A glutamate near the end of the target's chain sits where an acidic stretch of helix meets a patch of hydrophobic side chains. The target is an HPt domain-containing protein from Rhodobacterales, and the binder is a nanobody. Both the complexes and the binding outcomes described here are computed predictions, not measurements.

Target sequence: MSLSASKQLPAGLPEVLRAAHDVFINLTTDRILQIEALTVAINKGEDPEPAAREIAQIAHKIAGVAGTLGYPDIGDLARSVEQSLKADILAGAPLQNWSSINPAIEDLLDAMEEVI

Starting nanobody: QVQLVESGGGLVQAGDSLRLSCAASGRGVNLGPIGWFRQALGKEREFVAVIIFINDITYYTDSVKGRFTISRDNAKNTVYLQMNSLKPEDTAVYYCARLLTNDPRYVYSPDDYQYWGQGTQVTVSS

The two are predicted to dock like this:
Amino acid sequence: MSLSASKQLPAGLPEVLRAAHDVFINLTTDRILQIEALTVAINKGEDPEPAAREIAQIAHKIAGVAGTLGYPDIGDLARSVEQSLKADILAGAPLQNWSSINPAIEDLLDAMEEVI
Amino acid sequence: QVQLVESGGGLVQAGDSLRLSCAASGRGVNLGPIGWFRQALGKEREFVAVIIFINDITYYTDSVKGRFTISRDNAKNTVYLQMNSLKPEDTAVYYCARLLTNDPRYVYSPDDYQYWGQGTQVTVSS
Repeated sequence: MSLSASKQLPAGLPEVLRAAHDVFINLTTDRILQIEALTVAINKGEDPEPAAREIAQIAHKIAGVAGTLGYPDIGDLARSVEQSLKADILAGAPLQNWSSINPAIEDLLDAMEEVI
Repeated sequence: QVQLVESGGGLVQAGDSLRLSCAASGRGVNLGPIGWFRQALGKEREFVAVIIFINDITYYTDSVKGRFTISRDNAKNTVYLQMNSLKPEDTAVYYCARLLTNDPRYVYSPDDYQYWGQGTQVTVSS
């Protein structure tokens, strides 16, 4: 089984977007692993503010393209995670809402796992 | 939460074969590498083998090359270590472990693995 094998395009996605779609899917495996490793670090109290910033950046990249490539649920979940993490950081209290953000990250990861 | 359960250890004679299994469950168990490490009595945990799931690329420590084979069954979320031509120096507790990156630079150090099984004993008598 090859990780570079193309997935079926979402219904209604134009063929001109196939290359971008396939790049998004290929990056999704690494992004799942990265986000999981960062949530493990946060839960252990190991340098949690940089980890939160990194999750927000990954989520930002996902939110920027997922809806256009036929994955609006992933896009919406990623935007919510990004916004919640950034709001806590901007308030000077990173991860103050971790008890609600962590389940949202799990929902995002579940949605991402379904498309790869 | 990720769980890893090793099985298949036992007592064998030099020259015998054993197959170890690592059953994995939890988030993304087929996405990141699973490796095998071993710890002999009084020694540090050492790298044995790893399979990187992207392209099924495998790495082995030199002392097991040609004798051990790591493989996977994605349908069962299980990684195997086939150990042939066992030697007394292979005696150790064998652990499987999960790495949360597919970057091969991180496969060798036990400190880089995030999840570990409880281990299975392999004893090879002469």

Numbering runs sequentially along each chain, with no antibody scheme. That glutamate is the target's E113, and it initially pairs with the binder's R27, as do target E106 and D110. Each mutant is compared with the parent sequence, the best design so far. Edited residues always belong to the binder.

## Position 53

What does F53->Y do to a CDR2 residue with no steady target contact? Predicted affinity is about the same, and the parent sequence stays. The tyrosine makes no steady contact either. Binder R27 and L31 lose their packing on target E36 and L33, respectively, at no evident cost.

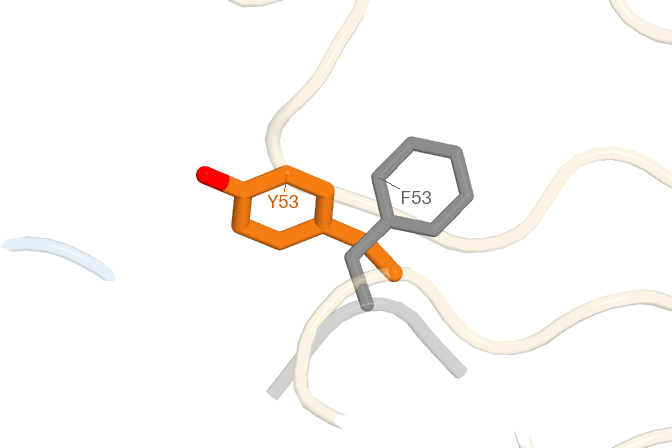
F53->Y, with no target residue close enough to draw; close-ups show old side chains in gray, new ones in orange and target residues in blue. Dashes in these pictures mark polar contacts in a single prediction; a bond that most other predictions lack is treated as absent in the text.

## Position 28

In CDR1, G28 hydrogen-bonds to target E113 through its backbone, so what happens with G28->H? The edit is predicted to strengthen binding and is carried forward. Histidine packs against target I32, L109 and E113 and hydrogen-bonds to E113, although binder R27 gives up several contacts. A ring with polar nitrogens probably suits this border between hydrophobic and acidic surface.

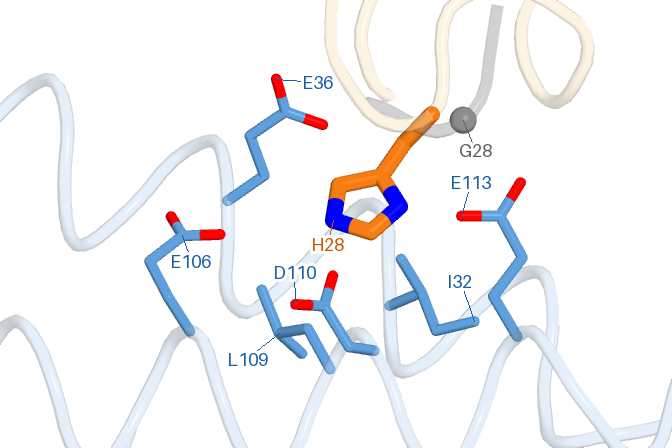
G28->H with target I32, E36, E106, L109, D110 and E113.

## Position 98

How does R98->T fare, given that this CDR3 arginine forms a salt bridge with target E36? It ranks worse and is dropped. Threonine has no steady contact, and binder H28 slips off target I32. The backbone of binder Q1 gains a hydrogen bond to E36, apparently too little to replace the charge pair.

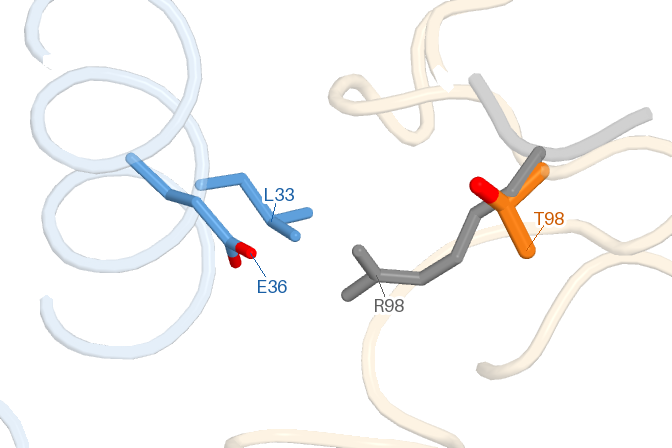
R98->T with target L33 and E36.

## Positions 30 and 57

Neither N30 in CDR1 nor I57 in CDR2 steadily touches the target, so what comes of N30->R/I57->T? Predicted affinity is higher, and both edits join the parent sequence. R30 packs on target E113, forms a salt bridge with it and hydrogen-bonds to its backbone, while T57 makes no steady contact. The arginine is the likelier cause, but neither edit is tested alone.

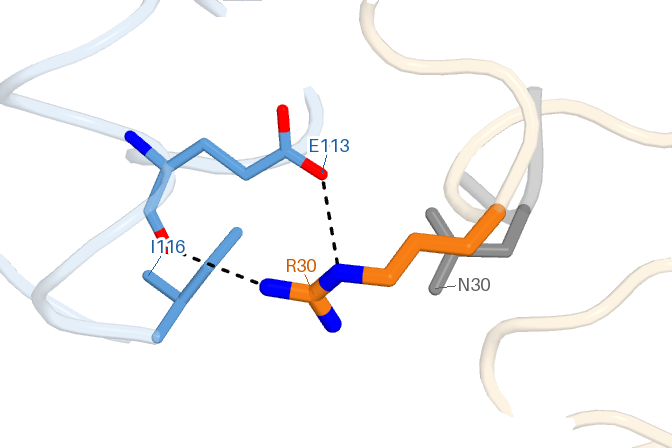
N30->R with target E113 and I116.

## Positions 31 and 98

What follows from L31->E/R98->K, when L31 lies against target T29, I32, L33, E113 and I116, and R98 pairs with E36? The mutant is predicted to impair binding severely and is discarded. E31 keeps most of that packing but brings a negative charge close to E113, and K98 fails to hold the salt bridge. Repulsion and the lost pairing may both contribute.

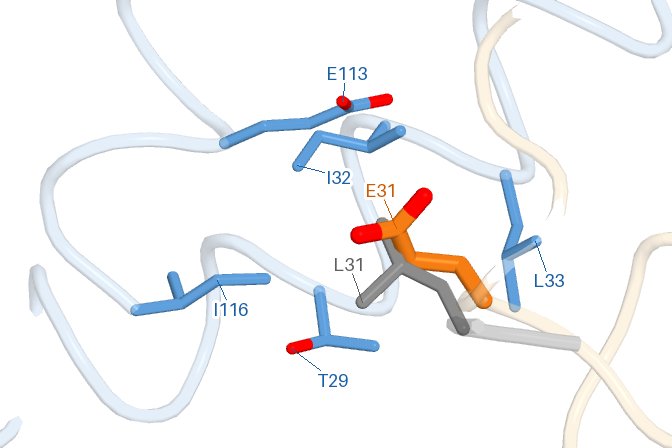
L31->E with target T29, I32, L33, E113 and I116.

## Position 32

Binder G32 in CDR1 only grazes target L33, so what is the effect of G32->V? Predicted affinity is far lower, and the glycine stays. Valine adds no real contact, while binder L31 loses target T29 and binder Y115 loses its hydrogen bond to E36. The loop may need glycine's small size or backbone freedom.

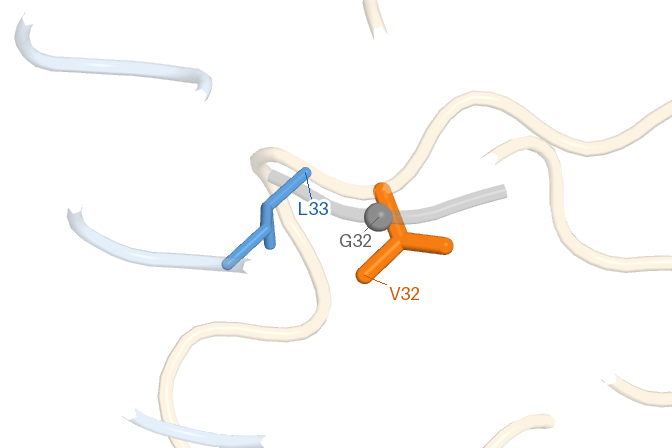
G32->V with target L33.

## Positions 30 and 32

What about R30->N/G32->V, which replaces the arginine holding target E113 and the glycine skimming L33? This mutant ranks far worse and is set aside. Its modeled placement is too uncertain for contacts to be read. The valine is already predicted to be damaging alone, so the cost of losing R30 cannot be separated out.

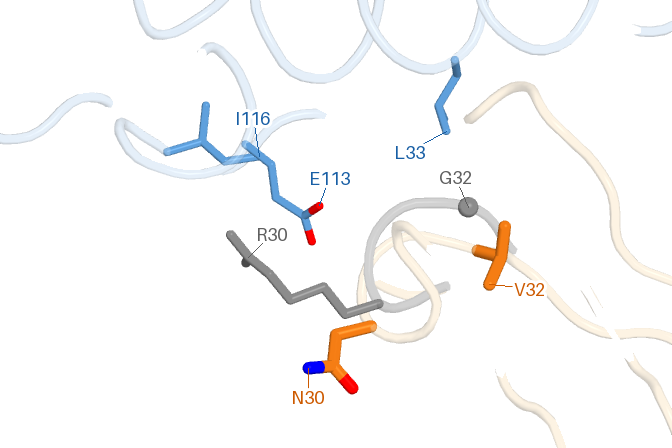
R30->N/G32->V with target L33, E113 and I116.

## Position 100

L100 in CDR3 rests on target E36 and A37; how does L100->V compare? It is predicted to weaken binding greatly, so leucine remains. Valine touches the same residues, and the contacts do not explain the drop. Leucine's particular length and shape may simply fit better.

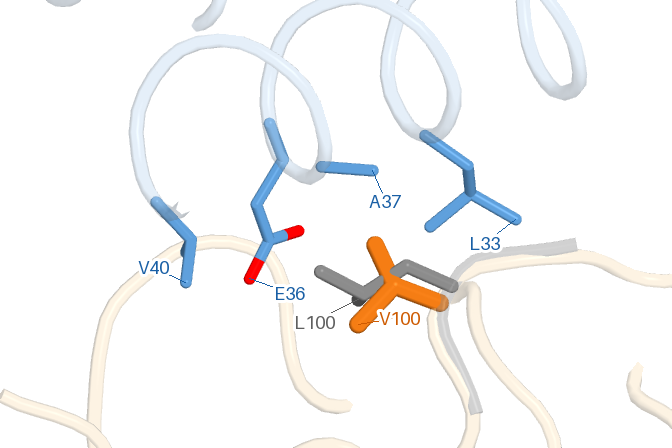
L100->V with target L33, E36, A37 and V40.

## Position 115

What happens when Y115->F removes the CDR3 hydroxyl that hydrogen-bonds to target E36? The edit is predicted to be tolerated, with no gain, and is not kept. Phenylalanine packs on target V40 instead, which may offset the lost bond.

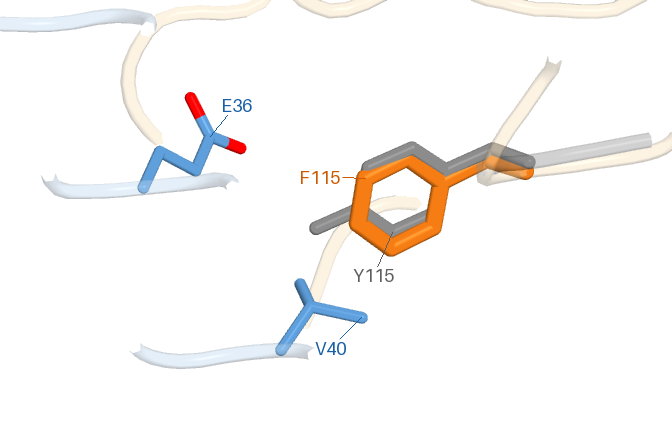
Y115->F with target E36 and V40.

## A polar side chain at 32

How does G32->N fare in place of the glycine that brushes target L33? Predicted affinity falls sharply, and the parent sequence stands. Asparagine also only brushes L33, while binder H28 loses target I32 and binder L31 loses T29. Polar and hydrophobic replacements both disturb neighboring contacts, suggesting a constraint on loop shape.

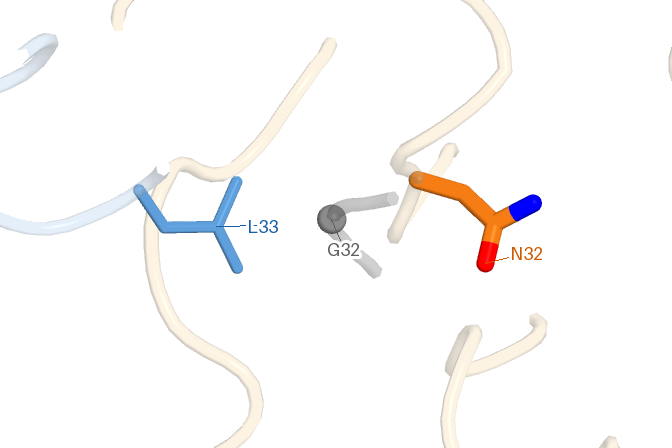
G32->N with target L33.

## Positions 27 and 115

With R27 bridging to target E106 and D110, and Y115 bonded to E36, what does R27->K/Y115->F do? The mutant ranks about level and is not adopted. Lysine packs and pairs with D110 alone, and F115 again lies on V40. Since Y115->F is neutral by itself, lysine appears to be an adequate positive charge here.

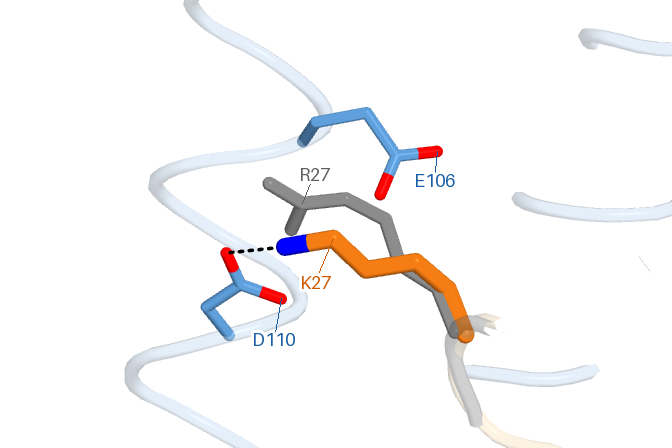
R27->K with target E106 and D110.

## Positions 31 and 102

L31 spans target T29, I32, L33, E113 and I116, while N102 in CDR3 merely skirts T29, D30 and L33, so what does L31->F/N102->L bring? The pair is predicted to be very damaging and is dropped. F31 retains only E113 and I116, L102 settles on T29 and L33, and binder H28 loses target I32. The ring may fit poorly where leucine sat, though either edit could be responsible.

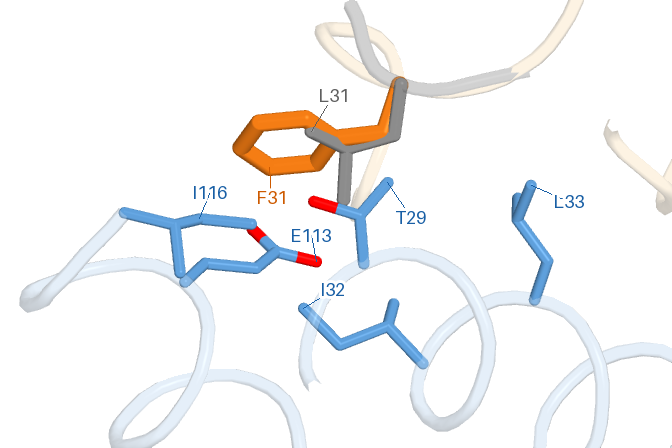
L31->F with target T29, I32, L33, E113 and I116.

## Positions 28 and 100

In the current parent sequence, H28 packs on target I32, L109 and D110 and hydrogen-bonds to E106 and E113, while L100 touches E36 and A37. What results from H28->W/L100->Y? Predicted affinity is lower, and neither edit is kept.

W28 packs broadly and hydrogen-bonds to D110, but histidine's hydrogen bonds are gone, and Y100 keeps only A37. Binder T101 and N102 gain bonds to target D30, while binder R30 and L31 lose contacts with E113. The larger rings may shift the loops, with neither singled out as the cause.

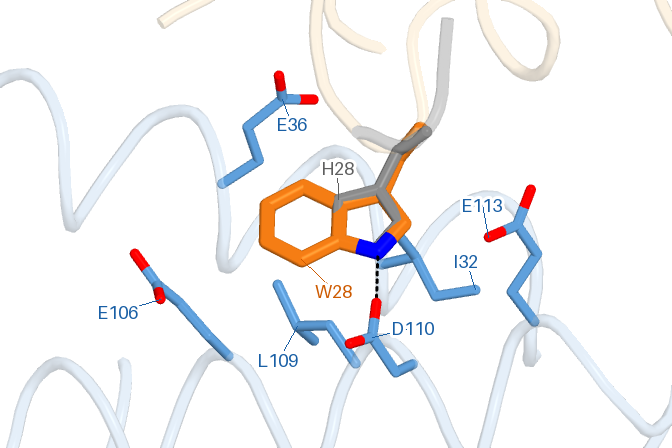
H28->W with target I32, E36, E106, L109, D110 and E113.

## Position 33

What does P33->A do to a CDR1 proline with no steady target contact? It is predicted to improve binding and enters the parent sequence. Alanine has no steady contact either, but binder L100 gains packing on target L33 and Y115 on V40, while L31 leaves T29. Removing proline's backbone constraint may let the loops settle more favorably.

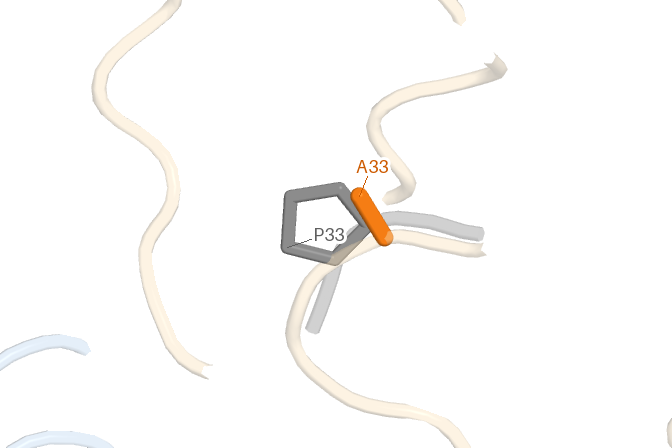
P33->A, with no target residue close enough to draw.

## Position 54

I54 in CDR2 now makes only glancing contact with target M1, so how does I54->K rank? It comes out about even, and isoleucine stays. Lysine finds no steady partner, which probably explains why its charge adds nothing.

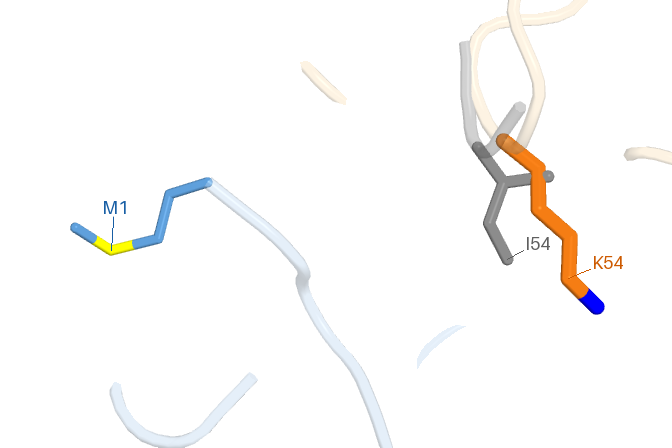
I54->K with target M1.

## Position 105

What is the effect of R105->S at a CDR3 position without steady target contact? Predicted affinity is essentially unchanged, and the edit is not kept. Serine makes no steady contact either, so this charge seems to matter little.

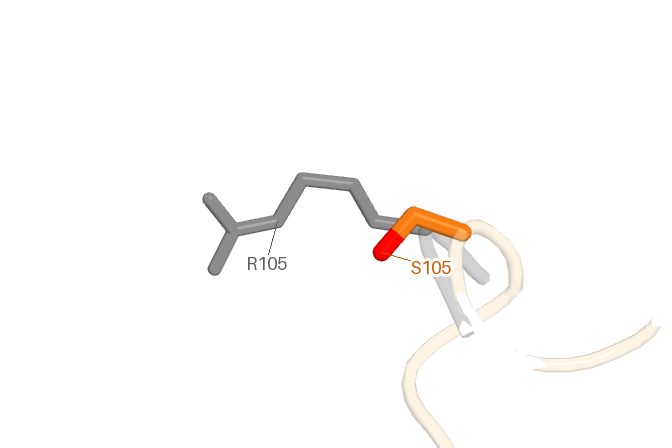
R105->S, with no target residue close enough to draw.

## The resulting design

The best design carries G28->H/N30->R/P33->A/I57->T. It ranks far better than the start, and its interface is predicted with confidence.

Its sequence: QVQLVESGGGLVQAGDSLRLSCAASGRHVRLGAIGWFRQALGKEREFVAVIIFINDTTYYTDSVKGRFTISRDNAKNTVYLQMNSLKPEDTAVYYCARLLTNDPRYVYSPDDYQYWGQGTQVTVSS

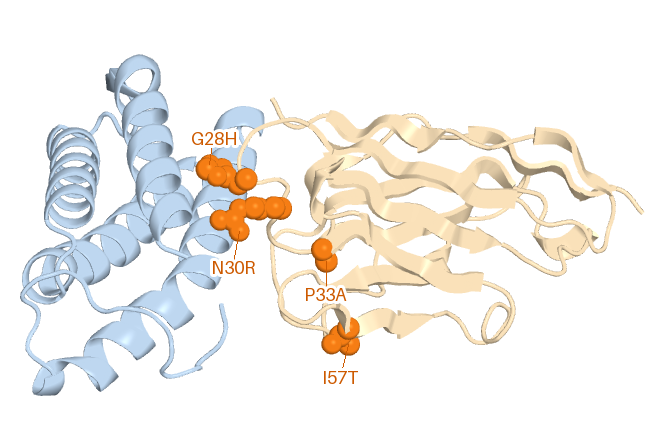
The whole final complex, with the target in pale blue, the binder in pale orange and side chains that differ from the start as orange spheres.

## What this target wants

The predictions favor positive charges placed within reach of the target's acids: binder R27 at E106 and D110, R30 at E113, and R98 at E36. Lysine appears acceptable at binder position 27, but does not hold the salt bridge at 98. Histidine suits position 28, where it packs on target I32 and L109 while hydrogen-bonding to E106 and E113.

For the hydrophobic surface, the models favor leucine at binder 31, against target I32, L33 and I116, and at binder 100, against L33, E36 and A37. Position 115 accepts tyrosine or phenylalanine near target V40, and binder N102 adds a hydrogen bond to target D30. Glycine at binder 32 and alanine at 33 seem to help through loop shape, while the edits at 53, 54 and 105 make little predicted difference.

The predictions argue against replacing binder G32 or shortening R98 or L100. They also disfavor an acid at binder 31 and larger rings at 28, 31 or 100, although those changes are seen only alongside other edits.